Scientist: The target is lipoate--protein ligase from Archaea, possibly just one domain of it.
Target sequence: MIGMASKKVLNGKLVTVLIDYHDMIRKIRISGDFFIHPEESINEIEEFLVGLDVRLEKEVIEYKLRNFIRMRDIKLIGFDEEDLTNVIKEAVK
Starting binder sequence: SLRAEIAKAVIRRIREREERLEEAEEEGSEDAEELREELEALYVFADAMFEFLEAEKEDNPDISREELIEKFAKGARKTGNELFLRFTREVFQ

Predicted structure:
Amino acid sequence: MIGMASKKVLNGKLVTVLIDYHDMIRKIRISGDFFIHPEESINEIEEFLVGLDVRLEKEVIEYKLRNFIRMRDIKLIGFDEEDLTNVIKEAVK
Amino acid sequence: SLRAEIAKAVIRRIREREERLEEAEEEGSEDAEELREELEALYVFADAMFEFLEAEKEDNPDISREELIEKFAKGARKTGNELFLRFTREVFQ
């Protein structure tokens, strides 16, 4: 299945996800007007999310994202793990 | 689910520390290092709690929140893990 959603976050910027999934994410693309450091870390987040069960509760997904982002020392600017989780859950409704 | 309840409780405490850490870093406060160490320790606790939950559900799939917390705390007392005892009280009380 293909899902897509966007969320307008802090200062009016958009976060968009495009998700190919069945029960689990097969591929995800995250785009928008946000900043991430290092910039290439968005690819690491996308790869981490492959295999995630879209049926997991929001809080479980958010914790997994927070832990991964901490472990990789990734900096999110203009959005956070909750924002990303909310957009993912919206896209797979 | 019990997993989502635990994730929600842990995320609340992580957010509180992240906010304090961000303020300490902006101010150049000496508290920042202690807050980083506490935040890292909180993630170690959370991972241990999730591992414990998954192991317990194999033997007791209907384990209650209160029973899980008590069993985890008993293990922490037996090994003398005062940090895990402190976080258990903080996160779930």
All the structures and binding outcomes discussed here are computed; none has been measured.
The first step makes three substitutions in the binder: E19R, F50M and N60D. What do the old residues touch, and what happens?

Colleague: Phe50, on helix 2, packs on the target's Tyr63. Glu19, on helix 1, and Asn60, in a loop, have no steady target contact. With all three changed, the modelled interaction gets much weaker, so the starting design stays the working design. Met50 still reaches Tyr63 and adds Val60, but binder residues Arg3, Ala4 and Lys8 lose their packing on the target. Losing the aromatic ring at 50 may matter, though the step can't separate the three.

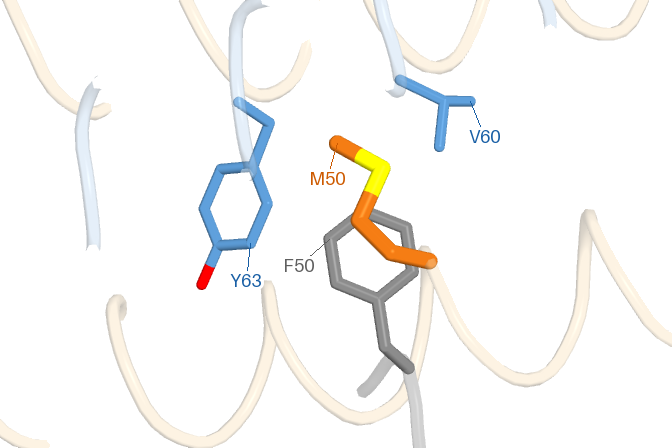
Close-up of F50M beside the target's Val60 and Tyr63, with the old side chain in gray, the new one in orange and the target's residues in blue. These views use one predicted model apiece and draw its polar contacts as dashes; the text counts only contacts that most of the models share.

Scientist: Next, from the same design, come I11L, A48L and N60D.

Colleague: Ile11, on helix 1, packs on the target's Glu59, Glu62 and Tyr63. Ala48, on helix 2, and Asn60 have no steady contact. Predicted binding is greatly reduced, and nothing is carried forward. Yet Leu11 keeps all three of its neighbours, and the binder's Arg3 even gains a salt bridge with Glu57. The contacts don't explain the drop.

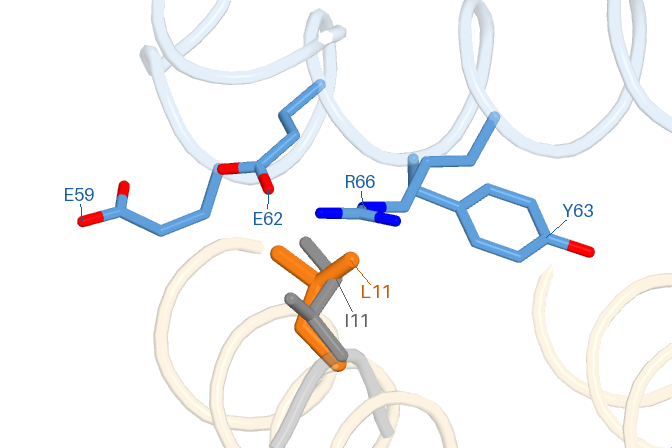
Close-up of I11L with the target's Glu59, Glu62, Tyr63 and Arg66.

Scientist: The third step is a single substitution, A4M. What does Ala4 do?

Colleague: It sits near the start of helix 1 and packs on the target's Glu57. Met4 is predicted to bind far more weakly, so alanine stays. The model no longer settles on a clear placement, which leaves no new contacts to read. Methionine is much larger than alanine, and a likely reason is that there is little spare room here.

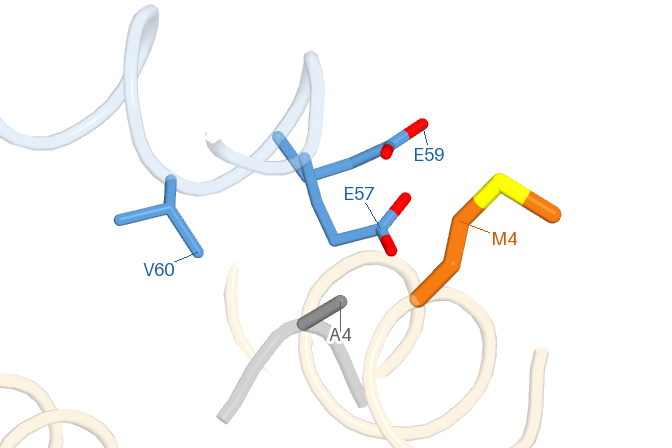
Close-up of A4M with the target's Glu57, Glu59 and Val60.

Scientist: Then V10L, Y43R and D59S together.

Colleague: Val10, on helix 1, packs on the target's Tyr63. Tyr43, on helix 2, spreads over Tyr63, Arg66, Asn67 and Arg70, while Asp59 has no steady contact. The trio is expected to hurt, and the working design is unchanged. Leu10 still packs on Tyr63, but Arg43 keeps only Arg70, a residue of its own charge. That repulsion probably contributes, without proving that Y43R is the sole cause.

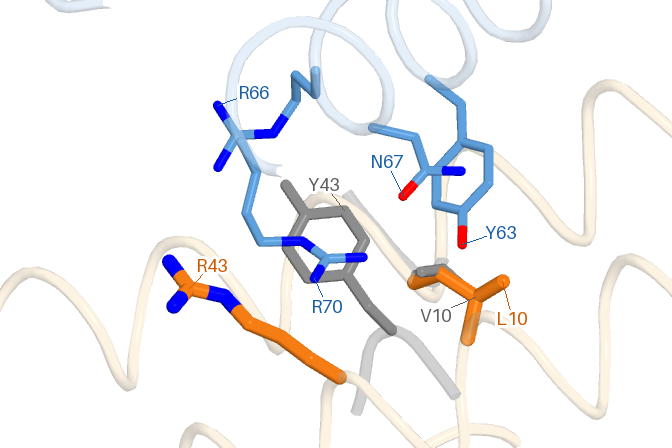
Close-up of Y43R and V10L with the target's Tyr63, Arg66, Asn67 and Arg70.

Scientist: What about V10I, A48M and D59L?

Colleague: Only Val10 has a steady partner among the old residues, the target's Tyr63. The result is a large loss in predicted binding, so all three are dropped. Ile10 still packs on Tyr63, and Met48 and Leu59 touch nothing steadily. The binder does shift on the target, and its Tyr43 loses Arg66. Which substitution causes the shift can't be told from this step.

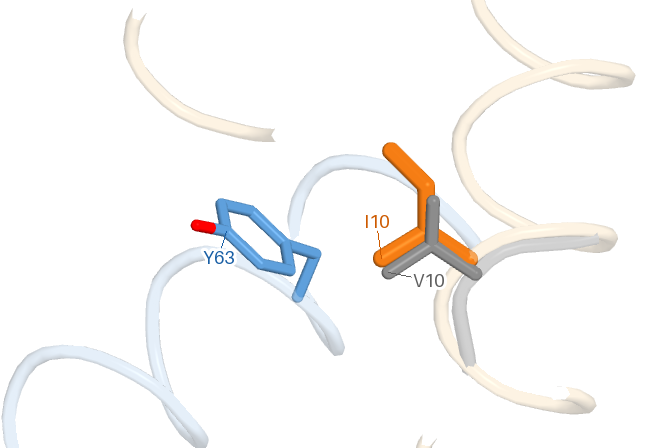
Close-up of V10I with the target's Tyr63.

Scientist: Now R3L alone.

Colleague: Arg3, at the start of helix 1, packs on the target's Val60. With leucine the modelled interaction weakens, and arginine is kept. Leu3 has only a marginal contact with Val60, and the binder's Ile11 and Ile14 each lose a contact, with Glu59 and Tyr63 respectively. Leucine is greasy like Val60, but it is shorter than arginine and gives up a positive charge near an acidic stretch of the target, which may be the cost.

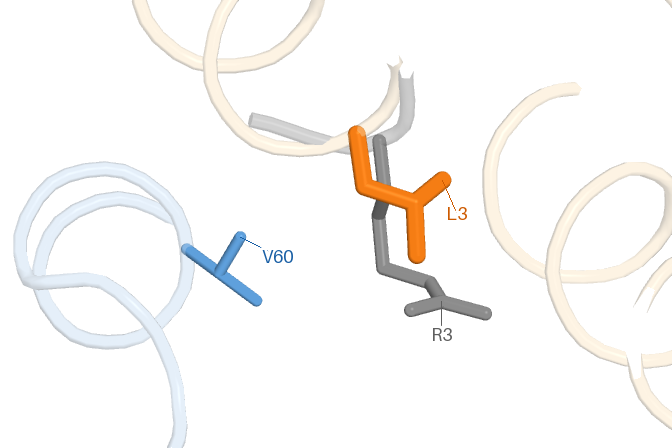
Close-up of R3L with the target's Val60.

Scientist: The next step returns to position 43, with Y43Q and nothing else.

Colleague: Tyr43 is the residue that covers the target's Tyr63, Arg66, Asn67 and Arg70. Replacing it with glutamine is predicted to weaken binding badly, so Tyr43 remains. Gln43 makes only faint contact with Tyr63 and Asn67, the whole pose moves, and contacts from the binder's Ser1, Arg3 and Ala7 disappear. Glutamine has no aromatic ring to lay over these residues, a plausible reason that also fits the arginine variant.

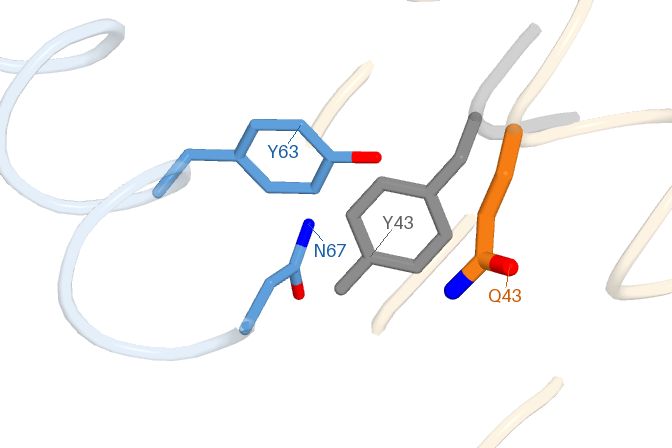
Close-up of Y43Q with the target's Tyr63 and Asn67, the old binder laid onto the new pose.

Scientist: And A7E?

Colleague: Ala7, on helix 1, packs on the target's Glu59 and Val60. Glutamate there costs a great deal of predicted binding, and the working design keeps alanine. No clear placement emerges for the variant. The simplest inference is charge: a new acid arrives where the target already presents Glu59.

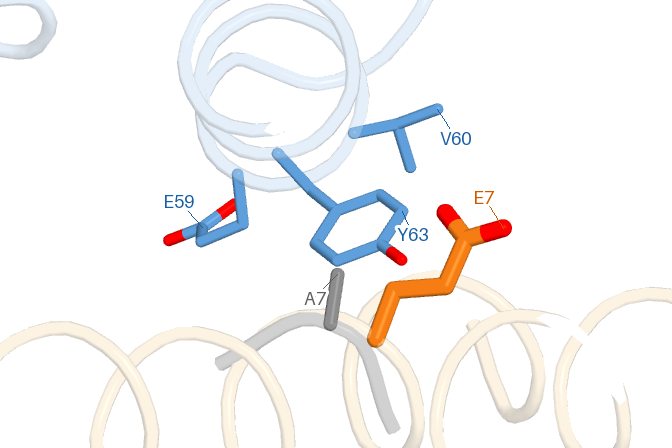
Close-up of A7E with the target's Glu59, Val60 and Tyr63, the variant laid onto the earlier design's pose.

Scientist: Position 4 comes up again, this time as A4S.

Colleague: Ala4 packs on the target's Glu57, as before. Serine, though close to alanine in size, is also predicted to bind more weakly, if less drastically than methionine, and it isn't kept. Ser4 still packs on Glu57 and even gains a hydrogen bond to Glu59. On contacts alone it should look fine, so the loss goes unexplained.

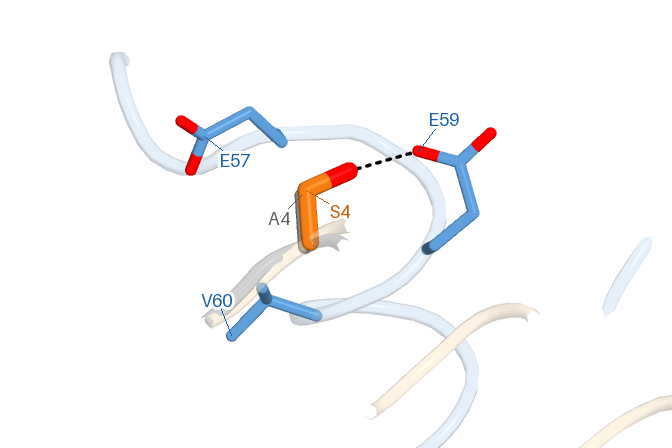
Close-up of A4S with the target's Glu57, Glu59 and Val60.

Scientist: Then A4E, K8I and E18Q in one step.

Colleague: All three old residues are on helix 1. Ala4 packs on the target's Glu57, Lys8 packs on Glu59, and Glu18 forms a salt bridge with Arg66. The combination weakens the modelled interaction severely, and it is discarded with no clear pose to inspect. Every one of these substitutions makes the charge match worse: an acid is added near Glu57, a positive charge is lost near Glu59, and a negative one is lost near Arg66. That probably counts against the set, but their shares are unknown.

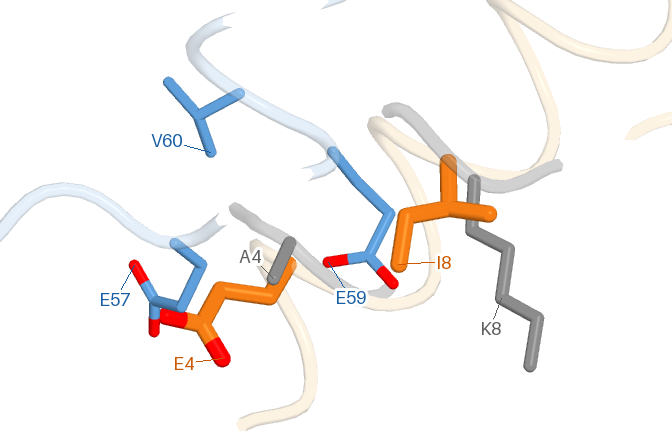
Close-up of A4E and K8I with the target's Glu57, Glu59 and Val60, the variant laid onto the earlier design's pose.

Scientist: Next is R15K, on its own.

Colleague: Arg15, on helix 1, makes salt bridges with the target's Glu62 and Glu82, and sits near the like-charged Arg66. Predicted binding is improved, so Lys15 enters the working design and every later step starts from it. Lysine keeps both salt bridges and also packs on Arg66, which it still faces as a like charge. Keeping the positive charge fits the result, but the contacts say little about why lysine does better than arginine.

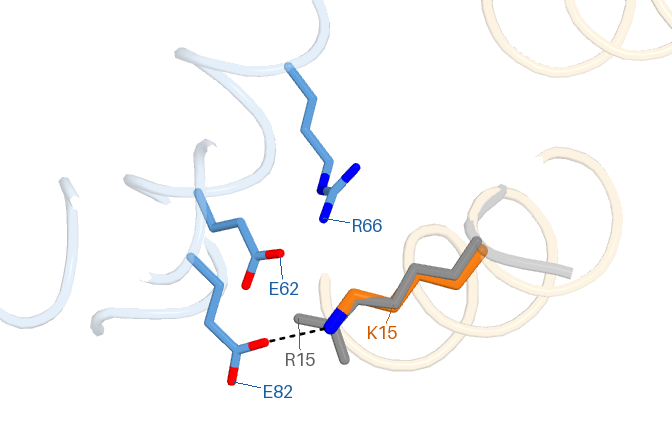
Close-up of R15K with the target's Glu62, Arg66 and Glu82.

Scientist: With Lys15 in place, I11L is tried alone.

Colleague: Ile11 still packs on the target's Glu59, Glu62 and Tyr63. This time predicted binding is essentially unchanged, and isoleucine stays by default. Leu11 touches the same three residues, as expected from two greasy side chains of equal size. It also suggests that the heavy loss in the second step came mostly from A48L or N60D, although that step lacked Lys15.

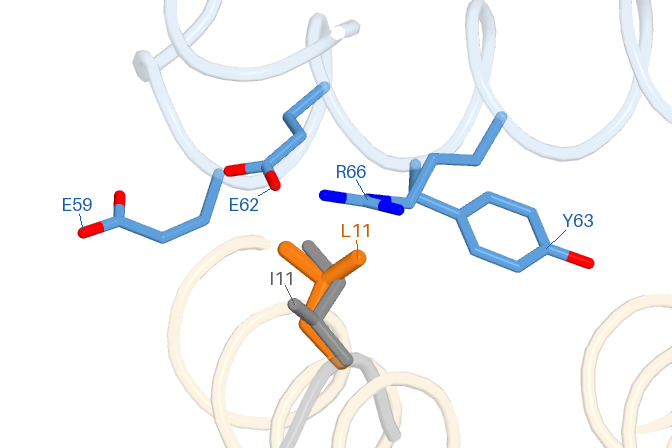
Close-up of I11L with the target's Glu59, Glu62, Tyr63 and Arg66.

Scientist: Now A7P, I11T and F50L.

Colleague: In the working design Ala7 packs on the target's Glu59, Ile11 on Glu59, Glu62 and Tyr63, and Phe50 on Tyr63. Together the substitutions are expected to hurt badly, and none is retained. The model finds no dependable placement. Proline tends to disrupt a helix, and position 7 lies within one, so that is a reasonable suspect, but the smaller, more polar Thr11 and the ringless Leu50 may also contribute.

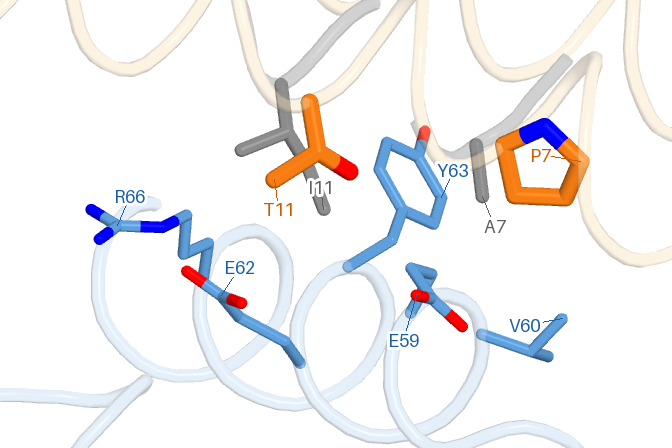
Close-up of I11T and A7P with the target's Glu59, Val60, Glu62, Tyr63 and Arg66.

Scientist: The same three positions change again: A7K, I11F and F50Y.

Colleague: The old contacts are those just described. Here too the modelled interaction becomes much weaker, the working design stands, and no clear pose remains. Lys7 could in principle pair with the target's Glu59, and Tyr50 keeps an aromatic ring, so neither charge nor aromaticity accounts for the result. Phe11 is bulkier than isoleucine, which might be a problem, but nothing here isolates it.

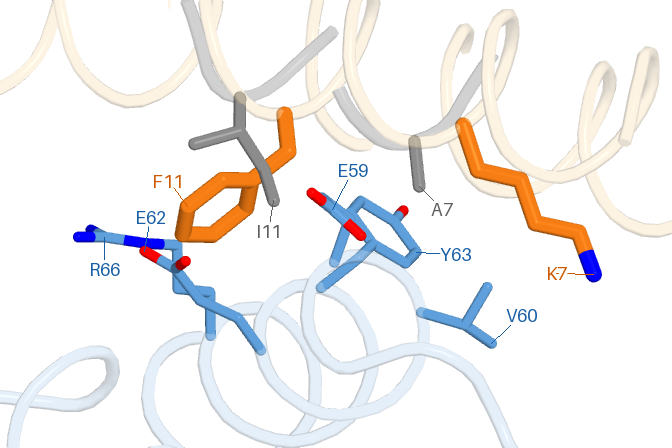
Close-up of I11F and A7K with the target's Glu59, Val60, Glu62, Tyr63 and Arg66, the variant laid onto the earlier design's pose.

Scientist: What do I11L, K15E and F50M do together?

Colleague: Ile11 and Phe50 have the partners already named, and Lys15 holds salt bridges with the target's Glu62 and Glu82 while packing on Arg66. The set is predicted to bind far more weakly, so it goes no further, and its placement is unclear. Since I11L alone is neutral in this same design, suspicion falls on the other two. K15E puts an acid opposite two acids, the likeliest problem.

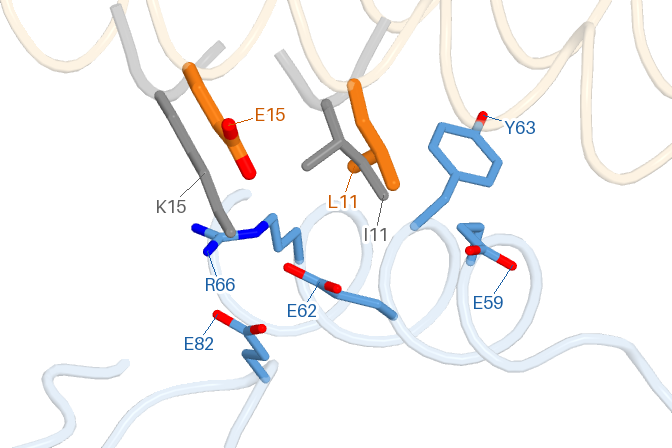
Close-up of I11L and K15E with the target's Glu59, Glu62, Tyr63, Arg66 and Glu82.

Scientist: And I11G, F50M and D62G?

Colleague: Ile11 and Phe50 both pack on the target's Tyr63, with Ile11 also on Glu59 and Glu62. Asp62, in a loop, has no steady contact. Predicted binding falls sharply, the working design is kept, and again no clear pose appears. Glycine has no side chain to cover Tyr63, which probably hurts, though the step doesn't single it out.

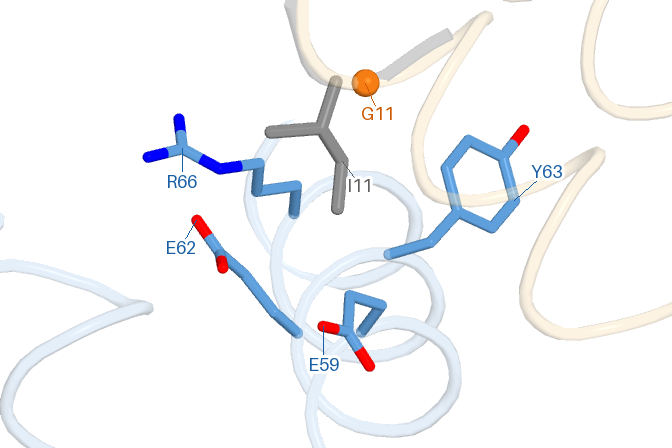
Close-up of I11G with the target's Glu59, Glu62, Tyr63 and Arg66, the variant laid onto the earlier design's pose.

Scientist: Then A7L, V10L and I11L, all on helix 1.

Colleague: Ala7 packs on the target's Glu59, Val10 on Tyr63, and Ile11 on Glu59, Glu62 and Tyr63. The trio is predicted to bind more tightly, and all three leucines are carried forward. Leu7 now packs on Val60 as well as Glu59, Leu11 keeps Glu62 and Tyr63, and Leu10 only grazes Tyr63. Elsewhere in the binder, Arg3 gains a salt bridge with Glu57, Phe50 reaches Val60, and the backbone of Asp47 hydrogen-bonds to Tyr63. Lys15 loses its packing on Arg66, and Ile14 loses Tyr63. Because I11L alone changes nothing, the gain probably comes from A7L, V10L or the combination; a larger greasy side chain meeting Val60 is one plausible source.

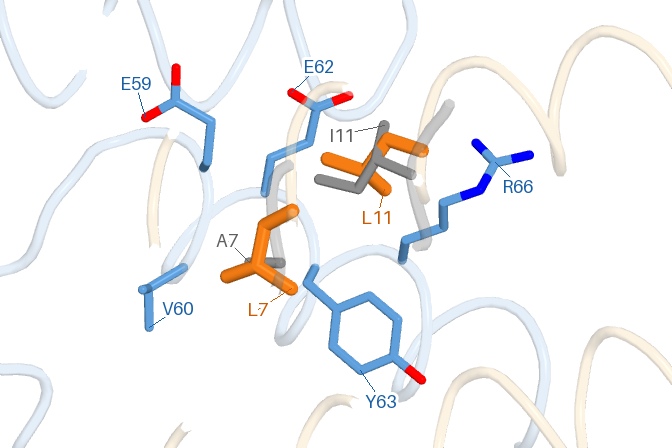
Close-up of I11L and A7L with the target's Glu59, Val60, Glu62, Tyr63 and Arg66.

Scientist: So which design is the best overall?

Colleague: This last one, with A7L, V10L, I11L and R15K. It is predicted to bind much more tightly than the starting design.
Final binder sequence: SLRAEILKALLRRIKEREERLEEAEEEGSEDAEELREELEALYVFADAMFEFLEAEKEDNPDISREELIEKFAKGARKTGNELFLRFTREVFQ

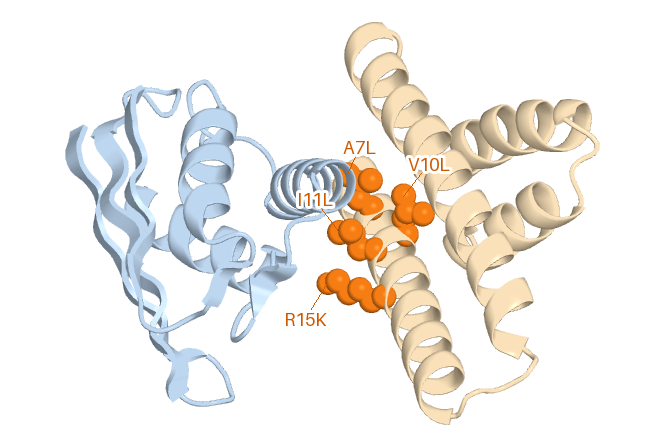
The whole final complex, with the target in pale blue, the binder in pale orange and the side chains that differ from the start as orange spheres.

Scientist: What does this target want from a binder?

Colleague: The predictions favor a helix 1 that is greasy where it meets the target's Val60 and Tyr63, and charged to match its surroundings. Position 11 accepts isoleucine or leucine; threonine, phenylalanine and glycine appear only in failed combinations. Position 7 does well as leucine within a successful trio, while glutamate alone is costly. Position 4 is best left as alanine, since even serine loses ground. Position 10 is less clear, as leucine appears in both a weaker and a stronger set.

For charge, position 15 should be positive to face Glu62 and Glu82, with lysine preferred over arginine. Arg3 is worth keeping near Glu57 and Val60, and Glu18 pairs with Arg66, though its loss is tested only alongside other changes. On helix 2, Tyr43 should stay aromatic, and Phe50 is best kept, because every step that replaces it fails, always with other changes present. Above all, avoid adding acids opposite the target's run of glutamates. And residues without steady contacts aren't free to change: several failed steps include them, for reasons the contacts don't show.